The target is the U11/U12 small nuclear ribonucleoprotein 25 kDa protein: MVVQDPLLCDLPIQVTLEEVNSQIALEYGQAMTVRVCKMDGEGMPVVVVQNATVLDLKKAIQRYMQLKQEREGGIQHISWSYVWRTYHLTSAGEKLTEDRKKLRDYGIRNRDEVSFIKKLRQK

The starting design is an 84-residue minibinder: SHYEALARRAIELIEFIPDIQGQIPINERELARFRRRLAAGGLSRREEEETEDMIRRATRIIRRLTFLVGRNRRILIEVLRQMQ

Backbone model:
């Protein structure tokens, strides 16, 4: 079928099975999108299940960035252990410090924004 | 090399297309289930609205999967042609 309707072509050309499954989950209301603002200010639409924990969001951020790097052919390597030691995720002024706590319990809902804030380490 | 890149791409598509294609009948079965639930009656107004919404969503997913299969098949054909 030749697609002349752009509304049916909203998936990327190099989509993965994981991304397709995420879109299916979004369509059935089993998932939500969290807008994660990178440290450079660019937003990432990260998909997690509705009952996701903070840890689930961290893993989803890592997967999102891994796929982006693979597609762009970049040689940049991100140490996620360093990132999570150095930064908190924050939403509406609240730090997401408990990895096992649900995003919903922090009041984070579909299309809400989450960003990074540097931890205070000088002691 | 260029040929090695084409071969890797072809292998990725050969594996990807059946996985996506396999999602179509799964979602068609869900669509049929929702339609039967609506047709059987006995649902509250809220349940009817939820079921109708699920029918719309399943229909959209099937259309997207069908489009995606077709697009990736055309890409695979072109990749294989270039490898000859």
């Amino acid at each position: 079928m030749v697609v002349q309707d752009p509304l049916l072509c909203d998936l990327p050309i190099q989509v993965t099975l994981e991304e397709v499954n995420s879109q299916i989950a979004l369509e059935y209301g089993q998932a939500m999108t969290v807008r994660v603002c990178k440290m450079d200010g660019e937003g990432m639409p990260v998909v997690v299940v509705q009952n996701a924990t903070v840890l689930d969001l961290k893993k989803a951020i890592q997967r999102y960035m891994q796929l982006k790097q693979e597609r762009e052919g970049g040689i940049q390597h991100i140490s996620w252990s360093y990132v999570w030691r150095t930064y908190h995720l924050t939403s509406a002024g609240e730090k997401l410090t408990e990895d096992r706590k649900k995003l919903r319990d922090y009041g984070i809902r579909n299309r809400d924004e989450v960003s990074f804030i540097k931890k205070l380490r000088q002691k | 090399s260029h040929y090695e890149a084409l071969a890797r791409r072809a292998i990725e598509l050969i594996e990807f297309i059946p996985d996506i294609q396999g999602q179509i009948p799964i979602n068609e079965r869900e669509l049929a289930r929702f339609r039967r639930r609506l047709a059987a009656g006995g649902l509250s107004r809220r349940e009817e609205e939820e079921t109708e919404d699920m029918i719309r969503r399943a229909t959209r997913i099937i259309r997207r999967l069908t489009f995606l299969v077709g697009r990736n098949r055309r890409i695979l054909i072109e990749v294989l042609r270039q490898m000859q």

The site is a target helix carrying Leu17, Val20, Ile24, Glu27 and Tyr28, together with the loop before it. Binder helix 1 lays Phe16, Asp19 and Ile20 against the target's Val15 to Val20 stretch, while helix 2 runs from target Tyr28 and Glu27 back to the loop. All structures and binding effects here are computed, and would need experiments to confirm them.

## Step 1: I61E

The predicted outcome of I61E for engagement of the target is a loss. Binder Ile61, on helix 2, rests against target Ile24, Glu27 and Tyr28, whereas the glutamate variant cannot be placed reliably. Burying an acid beside Glu27 is probably costly. The starting design remains the baseline.

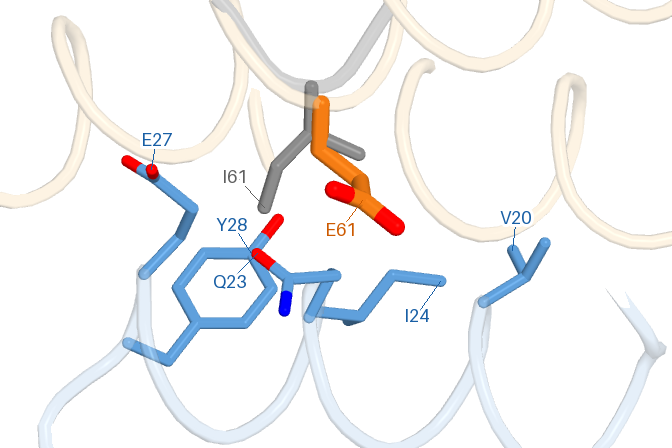
I61E laid onto the earlier pose near target Ile24, Glu27 and Tyr28, with the old side chain gray, the new one orange and target residues blue. The close-ups each come from a single predicted structure, whose polar contacts are dashed; the discussion ignores those that don't recur across predictions.

## Step 2: R71E

Introduced into the binder, R71E gives a predicted affinity that is roughly conserved. Arg71 on helix 2 hydrogen-bonds to the backbone of target Pro12. Glutamate cannot donate that bond and its placement is uncertain, so the contacts do not explain the tolerance. Arg71 stays.

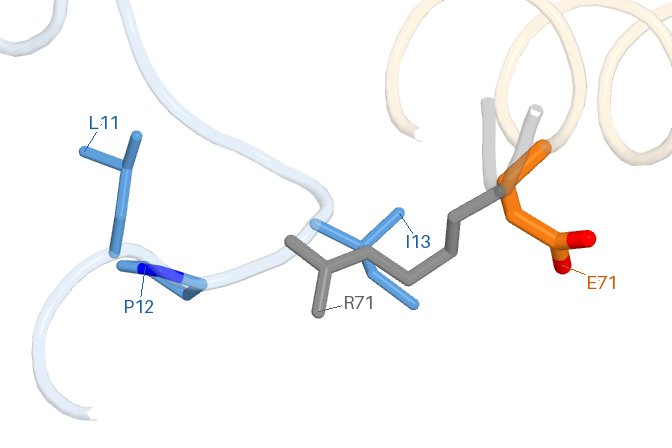
R71E beside target Leu11, Pro12 and Ile13.

## Step 3: I61V

For I61V, the computed binding verdict is strongly favorable. Valine keeps the contacts with target Ile24, Glu27 and Tyr28, and binder Leu65 now reaches Ile24 as well. Removing one carbon may let helix 2 settle closer while preserving a nonpolar fit. This becomes the baseline.

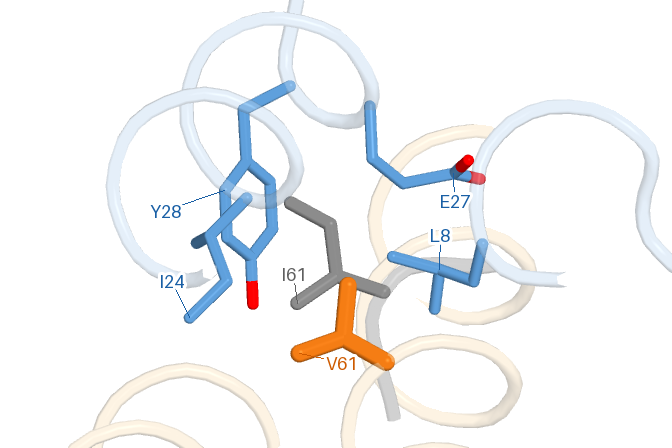
I61V among target Leu8, Ile24, Glu27 and Tyr28.

## Step 4: M54I

With M54I, interaction with the target is expected to be disfavored. Binder Met54 lies against target Tyr28, but isoleucine makes no lasting contact. The long, flexible methionine presumably reaches the ring where a shorter, branched chain cannot. Met54 is retained.

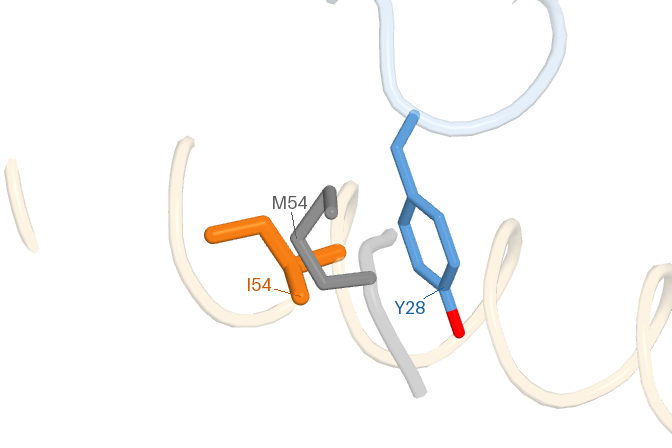
M54I next to target Tyr28.

## Step 5: E30R

Carrying E30R, the binder is essentially unchanged from the baseline in predicted binding. Glu30 on helix 1 only grazes target Tyr28; arginine leans on the ring, and binder Arg64 picks up target Leu7. These extra contacts bring no clear benefit, and the mutation is left out.

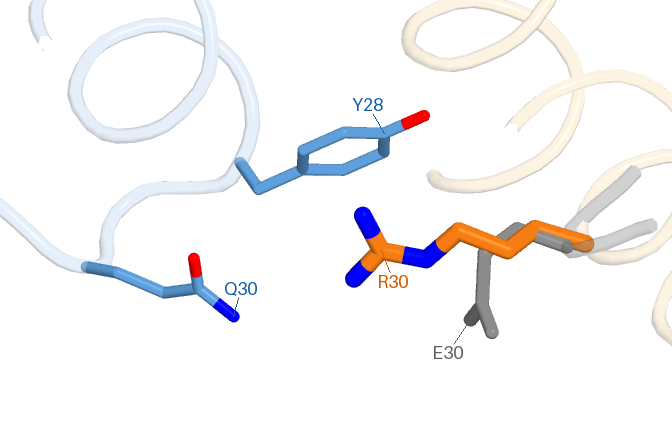
E30R near target Tyr28 and Gln30.

## Step 6: Q23E

The modelled outcome of Q23E is no appreciable change in binding. Binder Gln23, on helix 1, brushes target Asn21 and Ile24, and glutamate does the same. Neither polar side chain seems to contribute much, and the baseline stands.

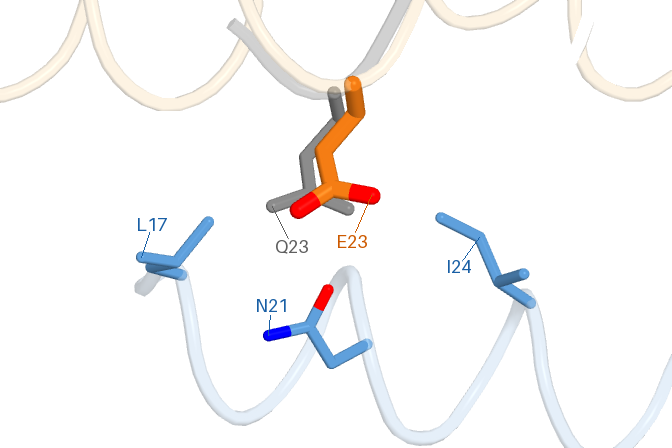
Q23E facing target Leu17, Asn21 and Ile24.

## Step 7: R57M

R57M gives a predicted affinity that is severely compromised. Binder Arg57 lies along target Glu27 and Tyr28 and hydrogen-bonds to the Glu27 backbone. The methionine variant has no dependable pose, plausibly because its side chain cannot supply that anchoring bond. Arg57 stays.

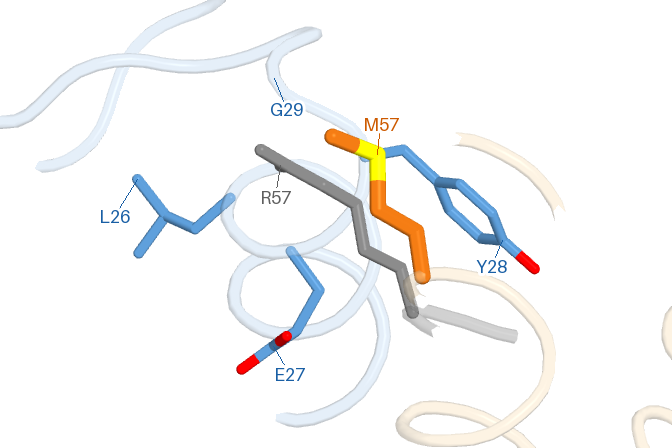
R57M alongside target Leu26, Glu27, Tyr28 and Gly29.

## Step 8: V61Y

Looking at V61Y, the computed verdict on binding is strongly unfavorable. Binder Val61 fits among target Ile24, Glu27 and Tyr28, and with tyrosine no reliable arrangement emerges. The ring is probably too large for a space that already prefers valine to isoleucine. Val61 is kept.

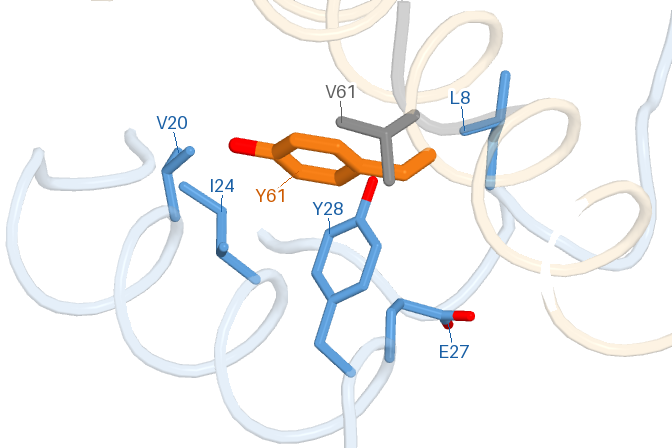
V61Y with target Val20, Ile24, Glu27 and Tyr28.

## Step 9: Q23L

Under Q23L, interaction with the target is predicted to be favored. Leucine still makes only light contact, but extends it from target Asn21 and Ile24 to Leu17 and Val20. Elsewhere, binder Arg64 gains a salt bridge to target Asp5. A nonpolar side chain likely suits this largely hydrophobic face of the target helix. Q23L joins I61V in the baseline.

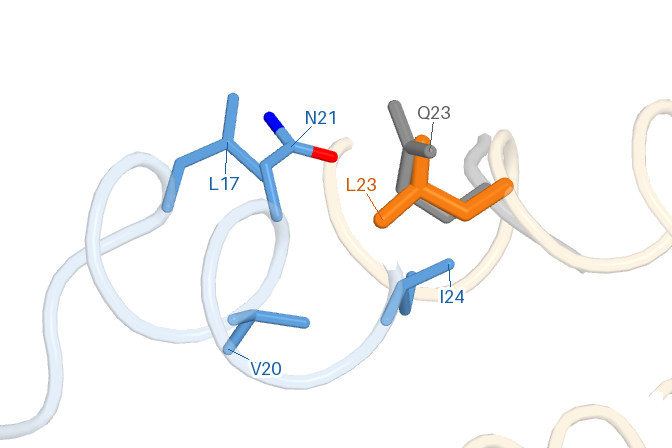
Q23L opposite target Leu17, Val20, Asn21 and Ile24.

## Step 10: F16L

Carrying F16L, the binder is about level with the baseline in modelled binding. Phe16 on helix 1 covers target Val15, Thr16 and Leu17. Leucine keeps the two hydrophobic partners, which may be enough, although binder Arg64 loses target Asp5. Phe16 remains.

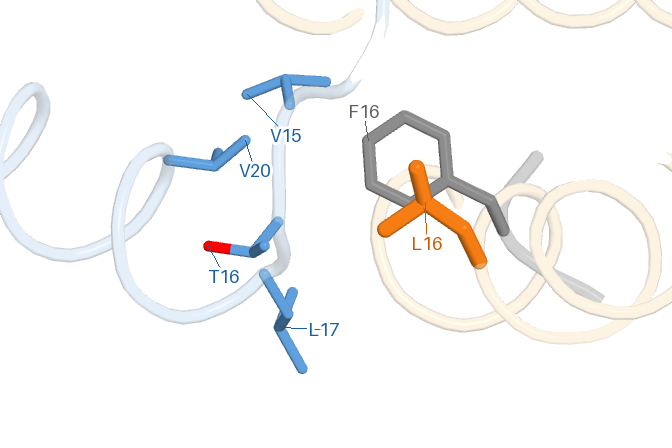
F16L beside target Val15, Thr16 and Leu17.

## Step 11: L23D

The outcome of L23D is a predicted loss of binding. Aspartate gives up the leucine's light contacts with target Leu17 and Val20, and binder Arg64 trades its bridge to target Asp5 for a bond to the Leu7 backbone. A short, charged group seems poorly suited to the nonpolar patch, and Leu23 stays.

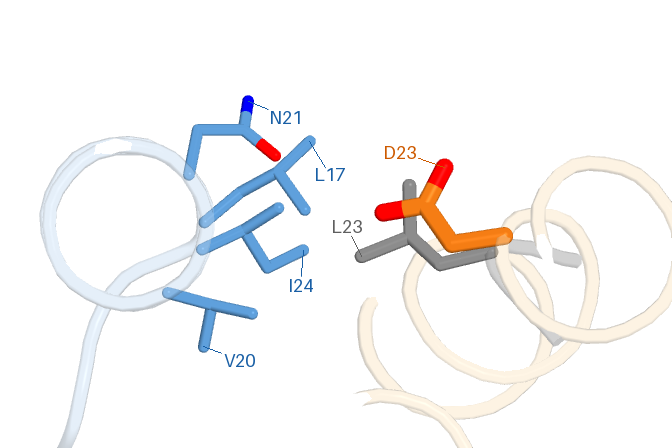
L23D near target Leu17, Val20, Asn21 and Ile24.

## Step 12: I75V

Introducing I75V leaves the computed affinity about the same. Ile75, far along helix 2, sits against target Ile13, which valine scarcely reaches. Binder Arg60 also loses its packing against target Glu27. Neither contact appears decisive, and the baseline is unchanged.

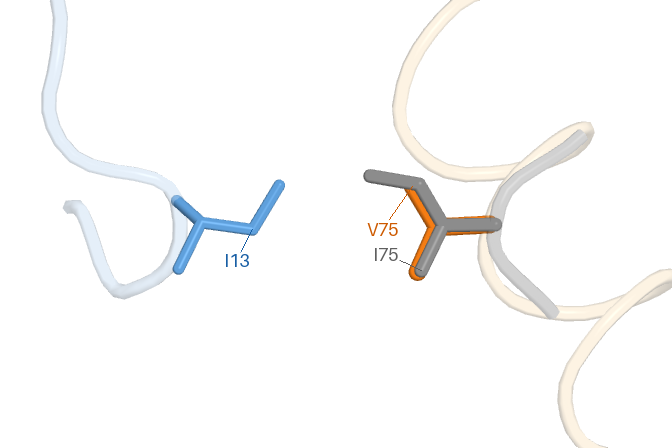
I75V next to target Ile13.

## Step 13: M54R

For M54R, the predicted binding verdict is unfavorable. Arginine only skims target Tyr28, where methionine packs steadily, and binder Arg64 loses its bridge to target Asp5. Taken with M54I, this suggests that the position needs both reach and nonpolar character. Met54 stays.

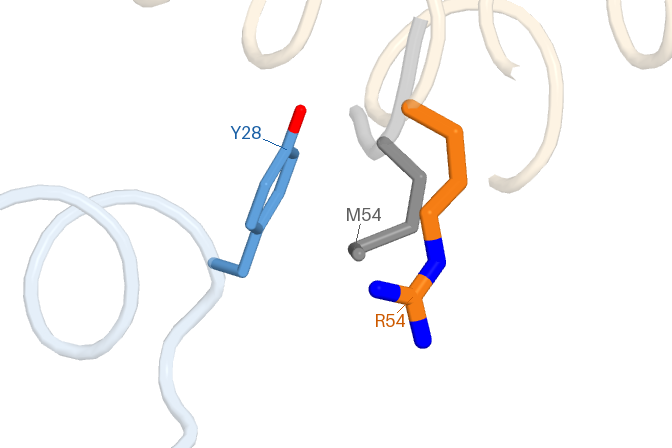
M54R beside target Tyr28.

## Step 14: L23R

With L23R, the modelled interaction is disfavored. Arginine makes more definite contacts than the leucine does, packing against target Leu17 and hydrogen-bonding to Asn21, but binder Arg64 loses target Asp5. The cost of a charge beside hydrophobic residues may outweigh the new bond. Leu23 is retained.

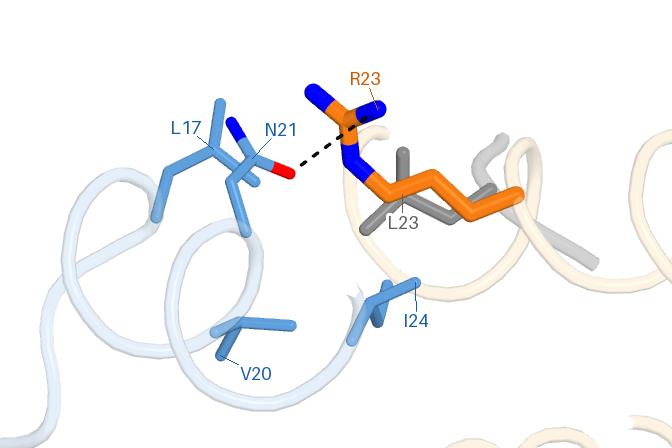
L23R facing target Leu17, Val20, Asn21 and Ile24.

## Step 15: I75Q

Carrying I75Q, the binder is expected to bind about as well as the baseline. Glutamine gives up the isoleucine's contact with target Ile13 and finds no stable replacement. As with valine, this suggests that binder position 75 is peripheral. The mutation is not carried forward.

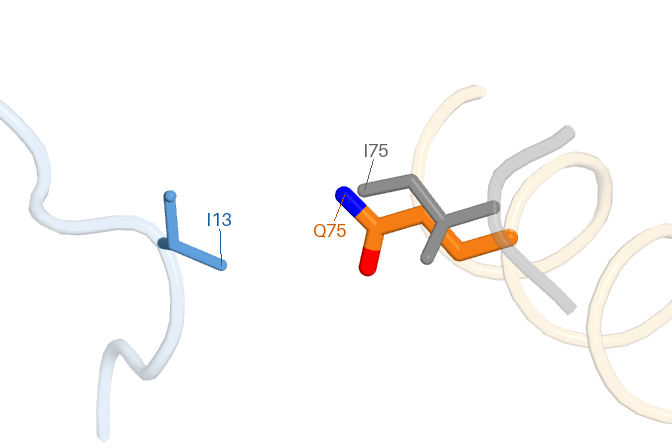
I75Q near target Ile13.

## Step 16: F67A

The predicted outcome of F67A is an improvement in binding. Binder Phe67, which touches target Cys9 in the starting design, has no steady partner in the current baseline. Alanine packs against target Leu8, as binder Leu68 now does too. Binder Arg64 leaves target Asp5 and Leu8 for a hydrogen bond to the Leu7 backbone and a salt bridge with Asp10. Removing the ring probably lets the target loop lie closer to helix 2. F67A enters the baseline.

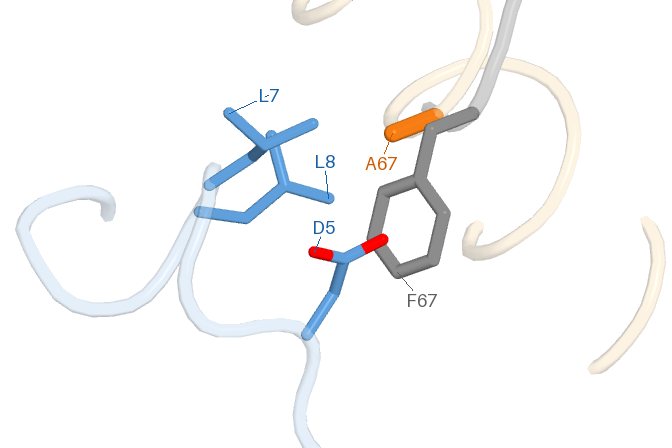
F67A alongside target Asp5, Leu7 and Leu8.

## Step 17: A58I

A58I gives a computed affinity that is largely conserved. Both side chains at this helix 2 position contact target Tyr28. With isoleucine, binder Glu30 gains contact with that ring while binder Val61 loses it, so the added bulk seems merely to redistribute the packing. Ala58 stays.

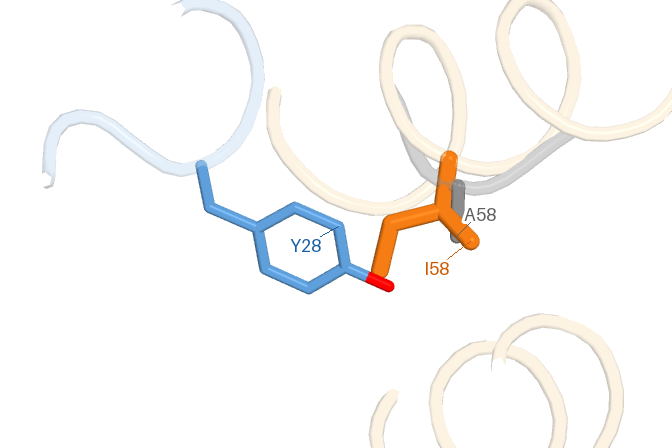
A58I next to target Tyr28.

## Step 18: L68F

Looking at L68F, the predicted binding verdict is unfavorable. Phenylalanine keeps the leucine's contacts with target Leu8 and Val15, and binder Leu23 packs more firmly against target Leu17. However, binder Ala67 loses target Leu8, and binder Arg64 loses its bonds to target Leu7 and Asp10. The larger ring may displace the loop. Leu68 is kept.

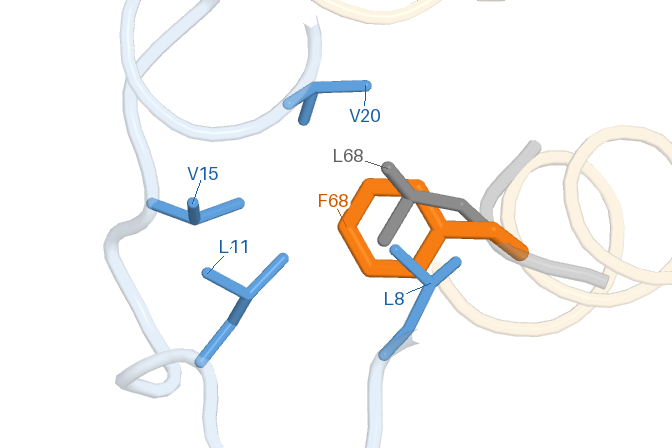
L68F among target Leu8, Leu11, Val15 and Val20.

## What the target wants

The best design carries Q23L/I61V/F67A and is predicted, with a confidently modelled interface, to bind far better than the start: SHYEALARRAIELIEFIPDIQGLIPINERELARFRRRLAAGGLSRREEEETEDMIRRATRVIRRLTALVGRNRRILIEVLRQMQ

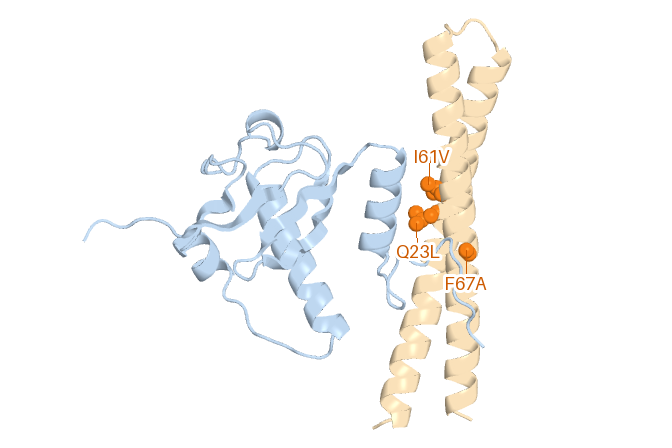
The final complex, with the target pale blue, the binder pale orange and the Q23L/I61V/F67A side chains as orange spheres.

Around target Ile24, Glu27 and Tyr28, the predictions favor a compact nonpolar fit. Valine is the best residue tried at binder position 61, supported by Leu65 and Ala58. Beside it, the binder does best with a long, nonpolar Met54 on target Tyr28 and with Arg57 bonded to the target Glu27 backbone. Binder Asn27 and Arg60 add polar bonds to Tyr28 and Glu27 respectively, though neither is tested by mutation.

Toward target Val15, Leu17 and Val20, binder Phe16, Asp19 and Ile20 supply the packing. Leucine serves about as well at position 16, and is favored at 23 over the polar and charged residues tried. Against the target loop, the models prefer a small Ala67 and a medium-sized Leu68 on the binder, with its Arg64 reaching target Leu7 and Asp10. Binder positions 30, 58, 71 and 75 tolerate the substitutions tried without gain.

The predictions argue against an acid or a large ring at binder position 61, charge at 23, isoleucine or arginine at 54, loss of the hydrogen-bond donor at 57, and aromatic bulk at 67 or 68.